# Editing a minibinder against a Rotaria reductase

A phenylalanine sits almost at the tip of the target's chain, offering an aromatic ring at one end of a site built from a strand and its flanking helices. The target is 3-oxoacyl-[acyl-carrier-protein] reductase from Rotaria, possibly just one domain of it, and its partner is an 89-residue minibinder. All structures and binding outcomes here are computed rather than measured.

Target sequence: MFRNALVTGAARGIGRAIALRLARDGLNVAVNDIEASSSGLNKVQQEIEKMGRKSIAITADVSSDKAVETMMQNAAKELGNNNTGRSR

Starting binder: SYREANERFADLLMELIRRLEAREPGKPVEIEVEGKPPEEDEDAEKAEAKVRPPLPGLPPGFPFIRAPEASPKSLAVLIRRLQAILAAQ

Backbone model:
């Protein structure tokens, strides 16, 4: 069962709608867009938190697979997924 | 309206994600949306949403959605294509 999601292009348009819909369904959502869209991205992040879900806003150009992997791993850590090999 | 169309696409995408989770619980999901911005509206029929093989190392159970800007014309195409995918399920 999904607990977290990451949406790129999330500052407006379909990305915003997807991020908000996932949050409405109970997922924590990391949202990403380029720096030029940062004010719209922050508004989406704030809307998600108003729904009672965790969110982080990540302004980054994620054109490479390595940048995406790094962003995903950081988002999973910030949204509360367990890290590999950790237990309480 | 454009806002309503964006919300309709998001609803359909969430349904696809739920079905993928039900079929293979915990498997990573990556979905790429290939929308066209208004300046590329002549290519709107090339808009596509597709499930991609996930990148190695992505956390399980963590959907990743790439959603670039889509004009109203390309969004209408995306909705039709996603509806067809769901109907084939």
């Amino acid at each position: 069962m999904f607990r977290n999601a990451l949406v790129t292009g999330a500052a407006r348009g379909i990305g915003r709608a997807i991020a908000l819909r996932l949050a409405r369904d109970g997922l924590n959502v990391a949202v990403n867009d380029i720096e030029a869209s940062s004010s719209g991205l922050n508004k989406v992040q704030q809307e998600i938190e108003k729904m009672g879900r965790k969110s982080i806003a990540i302004t980054a150009d994620v054109s490479s697979d390595k940048a995406v992997e790094t962003m995903m791993q950081n988002a999973a850590k910030e949204l509360g997924n367990n890290n590999t090999g950790r237990s309480r | 309206s454009y806002r309503e169309a964006n919300e309709r696409f998001a609803d359909l995408l969430m349904e696809l994600i739920r079905r993928l989770e039900a079929r293979e619980p915990g498997k990573p999901v990556e979905i790429e949306v290939e929308g066209k911005p208004p300046e590329e509206d002549e290519d709107a029929e090339k808009a596509e949403a597709k499930v991609r093989p996930p990148l190695p190392g992505l956390p399980p159970g963590f959907p990743f959605i790439r959603a670039p800007e889509a004009s109203p014309k390309s969004l209408a195409v995306l909705i039709r294509r996603l509806q067809a995918i769901l109907a084939a399920q």

Each mutant is made from the best binder so far, called the current lead, and compared with it.

## 1. p.Ile65Leu

Binder Ile65, in the third strand, forms backbone hydrogen bonds with target Leu6 and Thr8 and rests against target Val7 and Ile18. The leucine mutant is predicted to be a worse binder than the current lead.

Leucine keeps the backbone bonds and the Val7 contact but loses Ile18. The two side chains are isomers, so shape probably makes the difference.

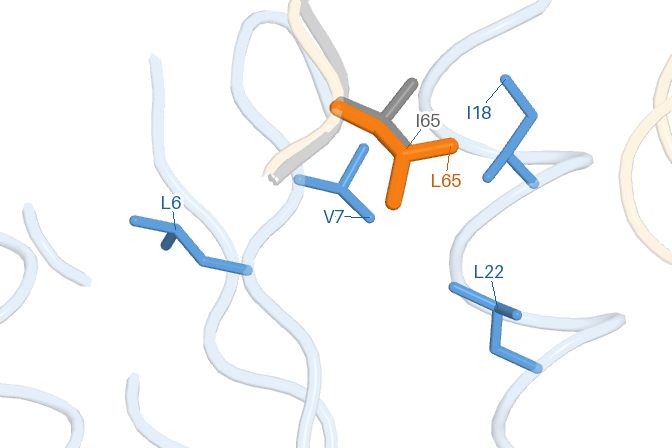
The p.Ile65Leu edit, with the old side chain gray, the new one orange, and target Leu6, Val7, Ile18 and Leu22 blue. In every panel, a dashed line is a polar contact in that particular model; the discussion ignores those that don't recur across predictions.

## 2. p.Ile65Gly

This edit removes the binder side chain that meets target Val7 and Ile18. Against the current lead, predicted binding is far weaker.

No reliable bound arrangement emerges, so there are no new contacts to read. Glycine probably leaves a cavity and makes the strand too flexible.

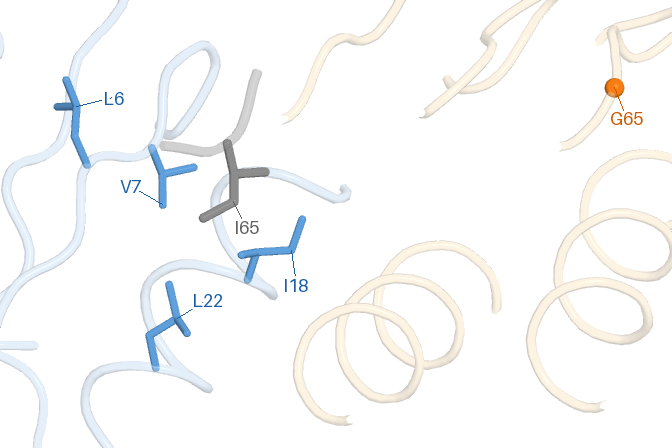
The p.Ile65Gly mutant laid onto the lead's pose, with target Leu6, Val7, Ile18 and Leu22.

## 3. p.Glu7Pro

Glu7, in the binder's first helix, only grazes target Ala17. The proline mutant shows a large loss in computed affinity.

Pro7 makes a backbone hydrogen bond to target Arg21, but binder Asn6 loses target Gly13 and Ile14, and binder Ala10 loses Ala17. Proline lacks the amide hydrogen that a helix relies on, so it likely distorts this stretch.

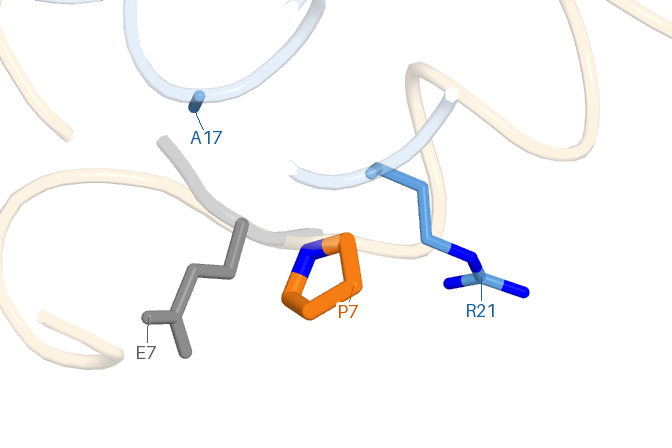
The p.Glu7Pro edit beside target Ala17 and Arg21.

## 4. p.Lys27Thr

Binder Lys27 lies in a loop, in marginal contact with target Phe2. The mutant's predicted affinity seems about the same as the current lead's.

Threonine is just as peripheral, which suggests that neither side chain contributes much. The edit is not kept.

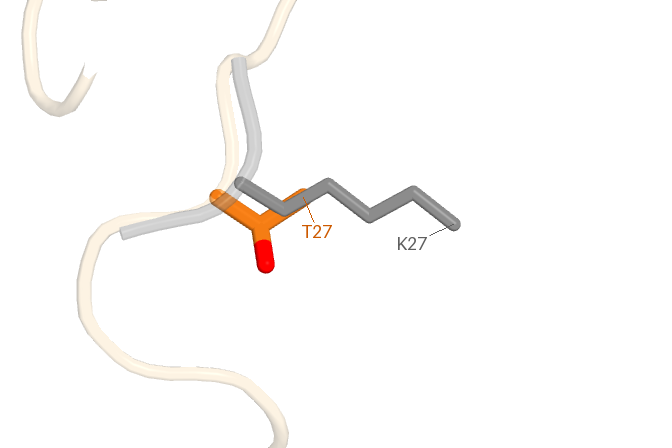
The p.Lys27Thr edit, with no target residue close enough to draw.

## 5. p.Phe64Met

Phe64, in the binder's third strand, lies against target Leu6, Thr8, Val68 and Met72. What the edit produces is essentially unaltered binding in the prediction.

Methionine loses Thr8 but holds the others. A flexible hydrophobic chain can apparently stand in for the ring, though the lead keeps phenylalanine.

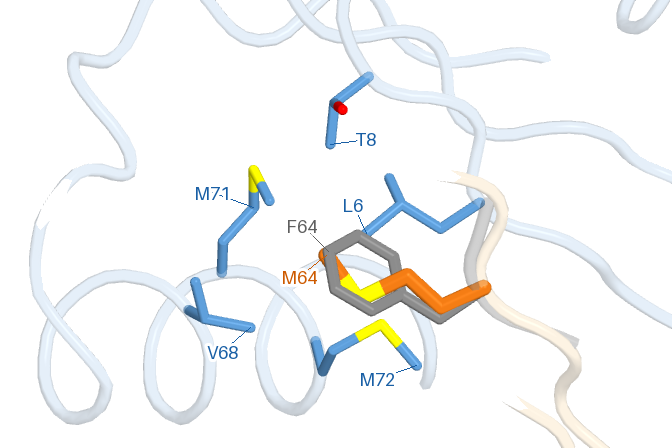
The p.Phe64Met edit among target Leu6, Thr8, Val68, Met71 and Met72.

## 6. p.Leu78Phe

Leu78, in the binder's second helix, just brushes target Ile14. The predicted consequence of phenylalanine is weakened binding.

The ring finds no lasting target contact, while binder Asn6 loses target Gly13 and binder Val33 loses Ile14. The extra bulk may disturb the binder's own packing.

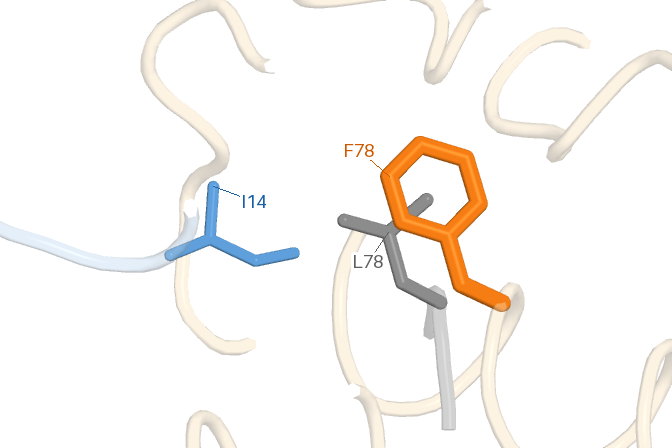
The p.Leu78Phe edit near target Ile14.

## 7. p.Ile65Ser

A small polar residue replaces binder Ile65, which touches target Val7 and Ile18. This mutant is modelled as a worse binder than the current lead.

Serine stays hydrogen-bonded to target Thr8 but loses the hydrophobic contacts and the backbone bond to target Leu6. Taken with leucine and glycine, it suggests that the position needs isoleucine's particular nonpolar shape.

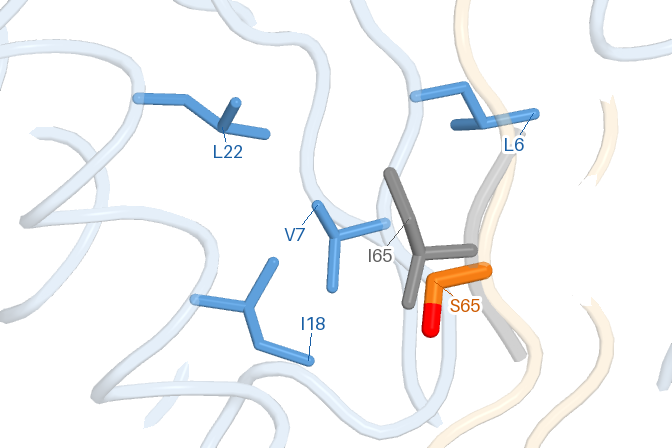
The p.Ile65Ser edit with target Leu6, Val7, Ile18 and Leu22.

## 8. p.Ala10Trp

Ala10, in the binder's first helix, sits against target Ala17, Ile18 and Arg21. Tryptophan versus the current lead: far weaker predicted binding.

The mutant cannot be placed on the target with confidence. Alanine lets helices approach closely, and there is probably no room between them for an indole ring.

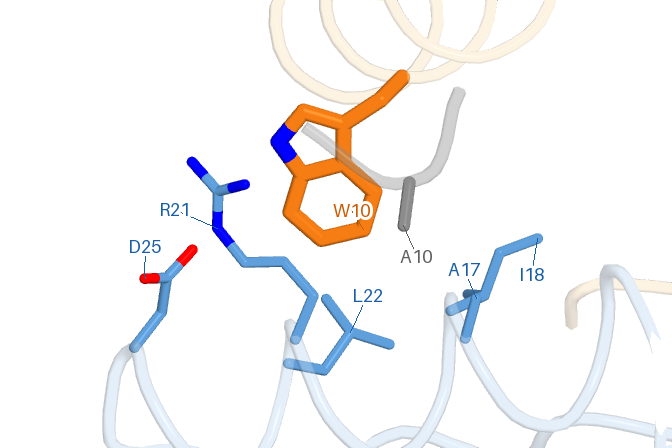
The p.Ala10Trp edit with target Ala17, Ile18, Arg21, Leu22 and Asp25.

## 9. p.Pro63Val

Pro63, in the binder's third strand, touches target Phe2 and Ala5 and shares a backbone hydrogen bond with target Leu6. The valine mutant shows a large gain in predicted affinity and becomes the current lead.

Val63 keeps Phe2 and Leu6, loses Ala5, and adds backbone pairing with target Asn4. Nearby, binder Gly61 pairs with target Arg3. The likely reason is that valine has the amide hydrogen proline lacks, letting the strands zip further together.

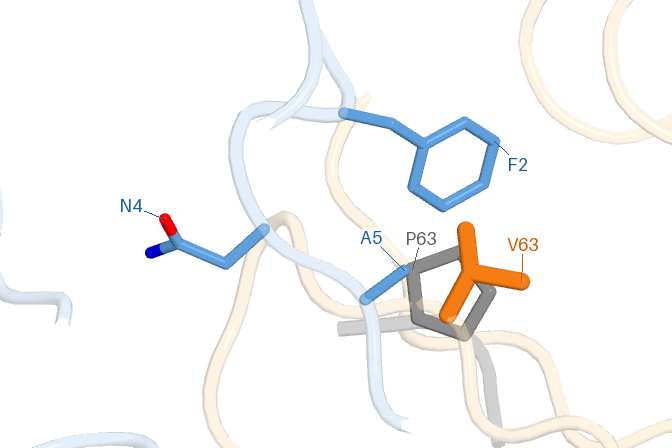
The p.Pro63Val edit beside target Phe2, Asn4 and Ala5.

## 10. p.Ile17Tyr

Ile17, in the binder's first helix, leans on target Phe2. With tyrosine, computed affinity appears lower than the current lead's.

Tyr17 instead touches and hydrogen-bonds to target Arg3. Binder Glu21 also turns to Arg3, forming a salt bridge and leaving target Met1 and Phe2. The new polar contacts apparently do not repay the lost packing around Phe2.

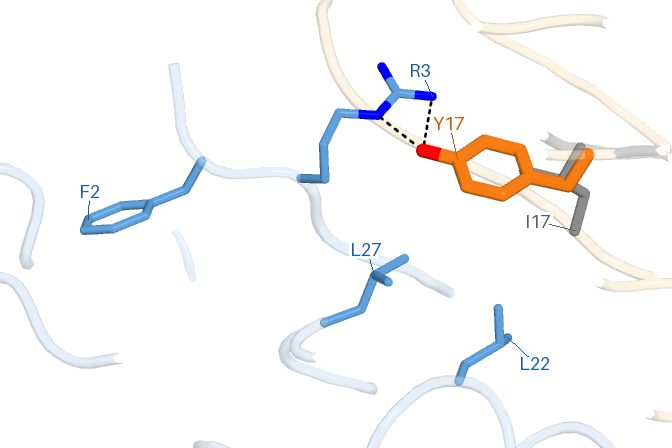
The p.Ile17Tyr edit with target Phe2, Arg3, Leu22 and Leu27.

## 11. p.Pro68Ser

Binder Pro68, in the loop after the third strand, has only glancing contact with target Ile14. The edit produces tighter predicted binding and joins Val63 in the current lead.

Serine engages Ile14 no more closely. Elsewhere, binder Val63 gains target Ala5 and binder Phe62 loses target Ala75. These shifts do not clearly explain the gain, though a freer loop may help the strand settle.

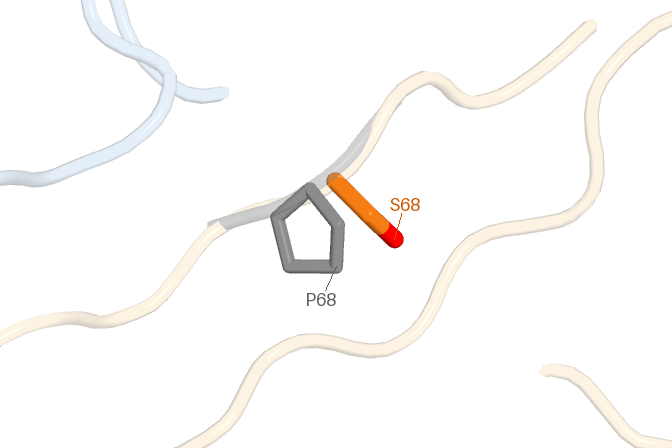
The p.Pro68Ser edit, with no target residue near enough to show.

## 12. p.Leu55Pro

From a binder loop, Leu55 reaches target Asp65, Val68 and Met72. The modelled consequence of proline is strengthened binding, and the edit is carried forward.

Pro55 keeps only Met72. Binder Phe62 gains target Ala75 and Leu79, and binder Glu21 bonds to the backbone of target Phe2, although binder Phe64 loses Met72 and binder Ala67 loses its backbone pairing with target Thr8. Proline may stiffen the loop in a shape that seats Phe62 better.

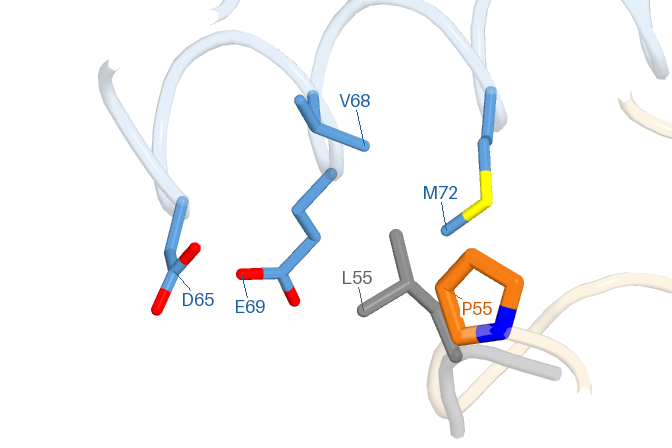
The p.Leu55Pro edit facing target Asp65, Val68, Glu69 and Met72.

## 13. p.Ser68Pro

Binder Ser68, which skims target Ile14, returns to proline. The mutant is expected to be a worse binder than the current lead, so serine stays.

The contacts are unchanged and offer no explanation. Still, serine is favored with either leucine or proline at binder position 55, consistent with a local backbone effect.

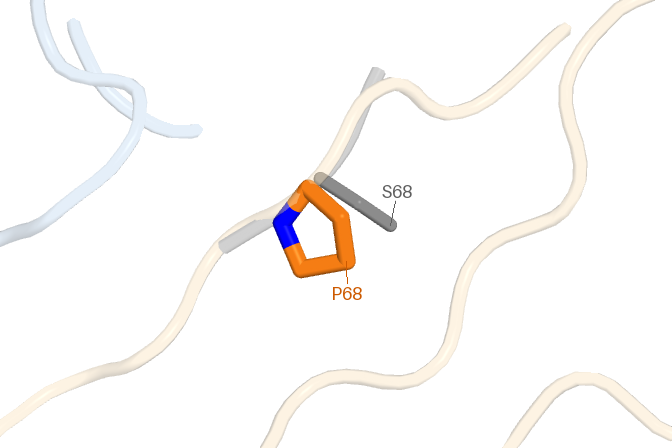
The p.Ser68Pro edit, with no target residue within drawing range.

## 14. p.Val63Ile

Binder Val63 touches target Phe2 and Ala5 and pairs with the backbone of target Asn4 and Leu6. Isoleucine versus the current lead: roughly equivalent predicted binding.

Ile63 loses Ala5 but keeps Phe2 and the backbone pairing, which is probably what matters most. Valine stays.

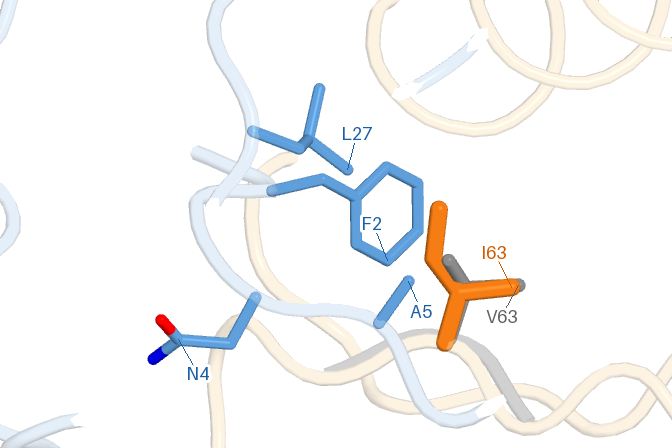
The p.Val63Ile edit with target Phe2, Asn4, Ala5 and Leu27.

## 15. p.Ala10Trp

Tryptophan again replaces binder Ala10 against target Ala17, Ile18 and Arg21, now in the updated lead. The result is a large loss in predicted affinity.

This time Trp10 is modelled touching the same residues, but binder Asn6 loses its hold on target Gly13 and Ile14, including a hydrogen bond. The ring likely wedges the helices apart.

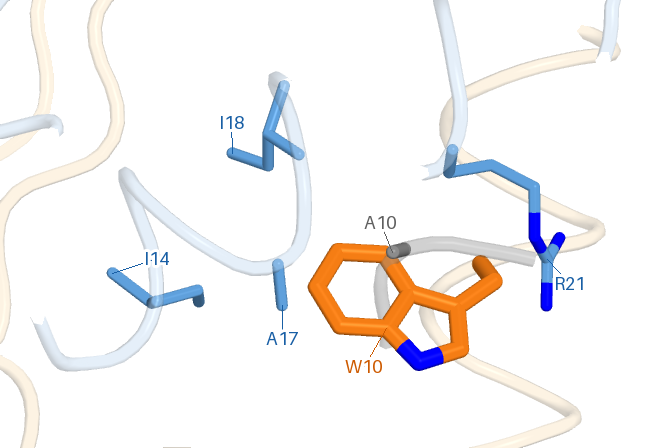
The p.Ala10Trp edit against target Ile14, Ala17, Ile18 and Arg21.

## 16. p.Arg66Leu

Arg66, in the binder's third strand, donates a hydrogen bond to the backbone of target Val62. The mutant's modelled affinity seems lower than the current lead's.

Leucine's side chain cannot make that bond and only grazes target Thr8. Among other shifts, binder Phe62 trades target Ala75 and Leu79 for target Leu6. Arginine may act as a tether that keeps the strand positioned.

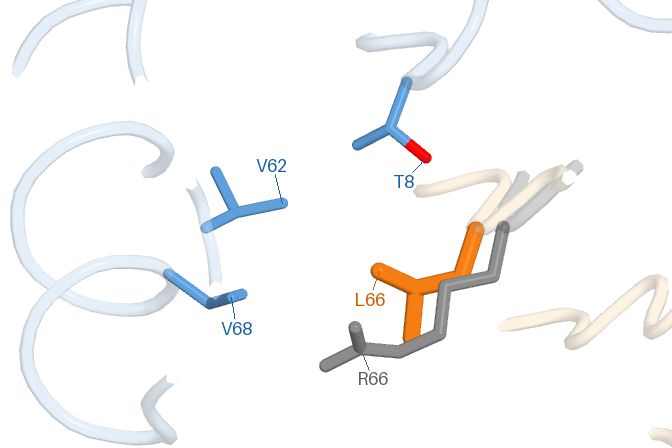
The p.Arg66Leu edit near target Thr8, Val62 and Val68.

## 17. p.Asp11Trp

Asp11, in the binder's first helix, forms a salt bridge with target Arg21. Tryptophan leaves predicted binding about unaltered and is not kept.

The ring lies against Arg21, plausibly making up for the lost charge pair. This position seems to have room that neighboring Ala10 lacks.

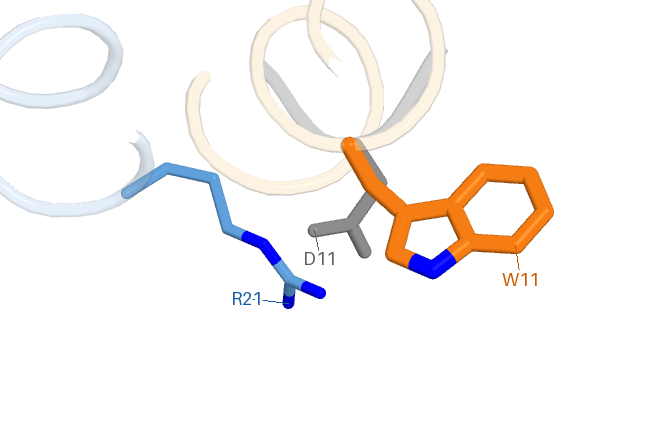
The p.Asp11Trp edit beside target Arg21.

## 18. p.Val63Phe

An aromatic ring replaces binder Val63, which contacts target Phe2 and Ala5. The computed consequence is roughly preserved binding, and valine remains.

Phe63 loses that packing, and binder Ile17 and Glu21 lose target Phe2 and Met1 respectively, while binder Met14 gains target Leu27. Backbone pairing with target Asn4 and Leu6 survives. Since valine, isoleucine and phenylalanine fare alike, their advantage over proline probably lies in the backbone.

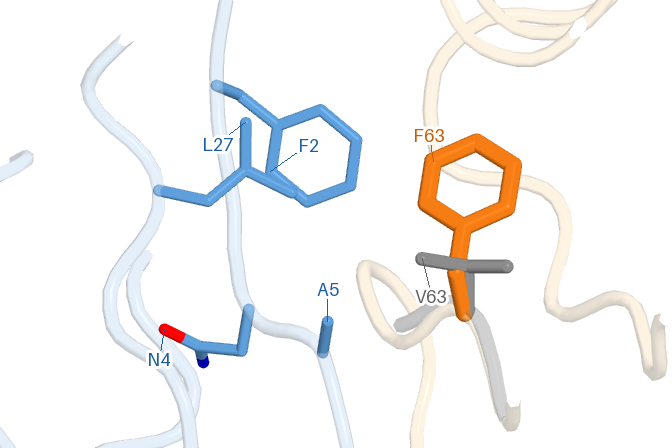
The p.Val63Phe edit with target Phe2, Asn4, Ala5 and Leu27.

## 19. p.Asp41Lys

This edit reverses the charge of binder Asp41, a loop residue with no persistent target contact. The mutant is predicted to be a worse binder than the current lead and is set aside.

Lysine also stays clear of the target, so contacts do not explain the result. Longer-range electrostatics or the binder's own stability could be involved.

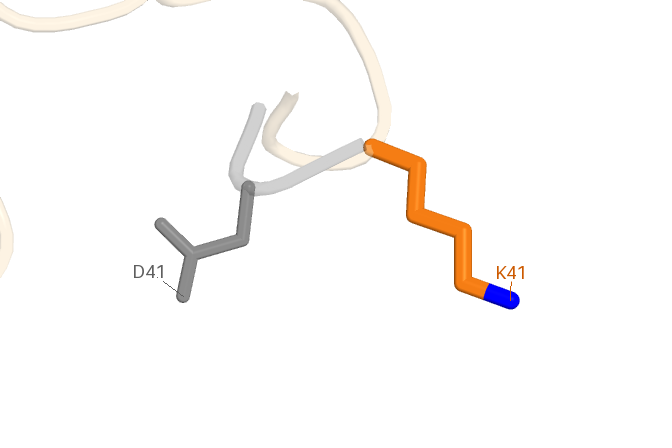
The p.Asp41Lys edit, with the old binder laid onto the new pose and no target residue close enough to draw.

## The best design and what this target wants

The best design carries p.Leu55Pro/p.Pro63Val/p.Pro68Ser. It is predicted to bind far better than the starting binder, with a confidently modelled interface.

Final binder: SYREANERFADLLMELIRRLEAREPGKPVEIEVEGKPPEEDEDAEKAEAKVRPPPPGLPPGFVFIRASEASPKSLAVLIRRLQAILAAQ

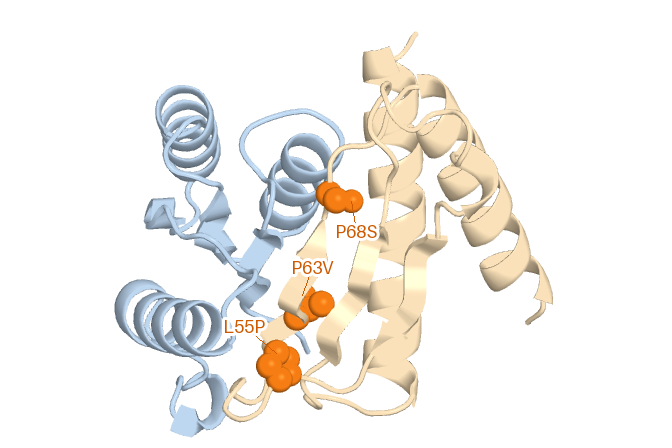
The whole final complex, with the target pale blue, the binder pale orange, and the side chains changed by p.Leu55Pro/p.Pro63Val/p.Pro68Ser as orange spheres.

Above all, the predictions favor extended backbone pairing, with binder residues 61 to 67 running along target Arg3 to Thr8. Binder position 63 appears to need an amide hydrogen and accepts valine, isoleucine or phenylalanine. Position 65 prefers isoleucine, which reaches target Val7 and Ile18. On the strand's other face, binder Phe62 and either phenylalanine or methionine at 64 cover a hydrophobic target helix, while binder Arg66 bonds to the target backbone.

In the binder's first helix, the favored pattern is a small Ala10 against the target helix, Asn6 beside target Gly13 and Ile14, and Ile17 and Glu21 around target Phe2. Binder position 11 can meet target Arg21 with either aspartate or tryptophan. In the binder's loops, the predictions prefer proline at 55, serine at 68 and aspartate at 41.

They argue against proline at binder positions 7, 63 and 68, bulky aromatics at 10, 17 and 78, lysine at 41, leucine at 66, and leucine, serine or especially glycine at 65.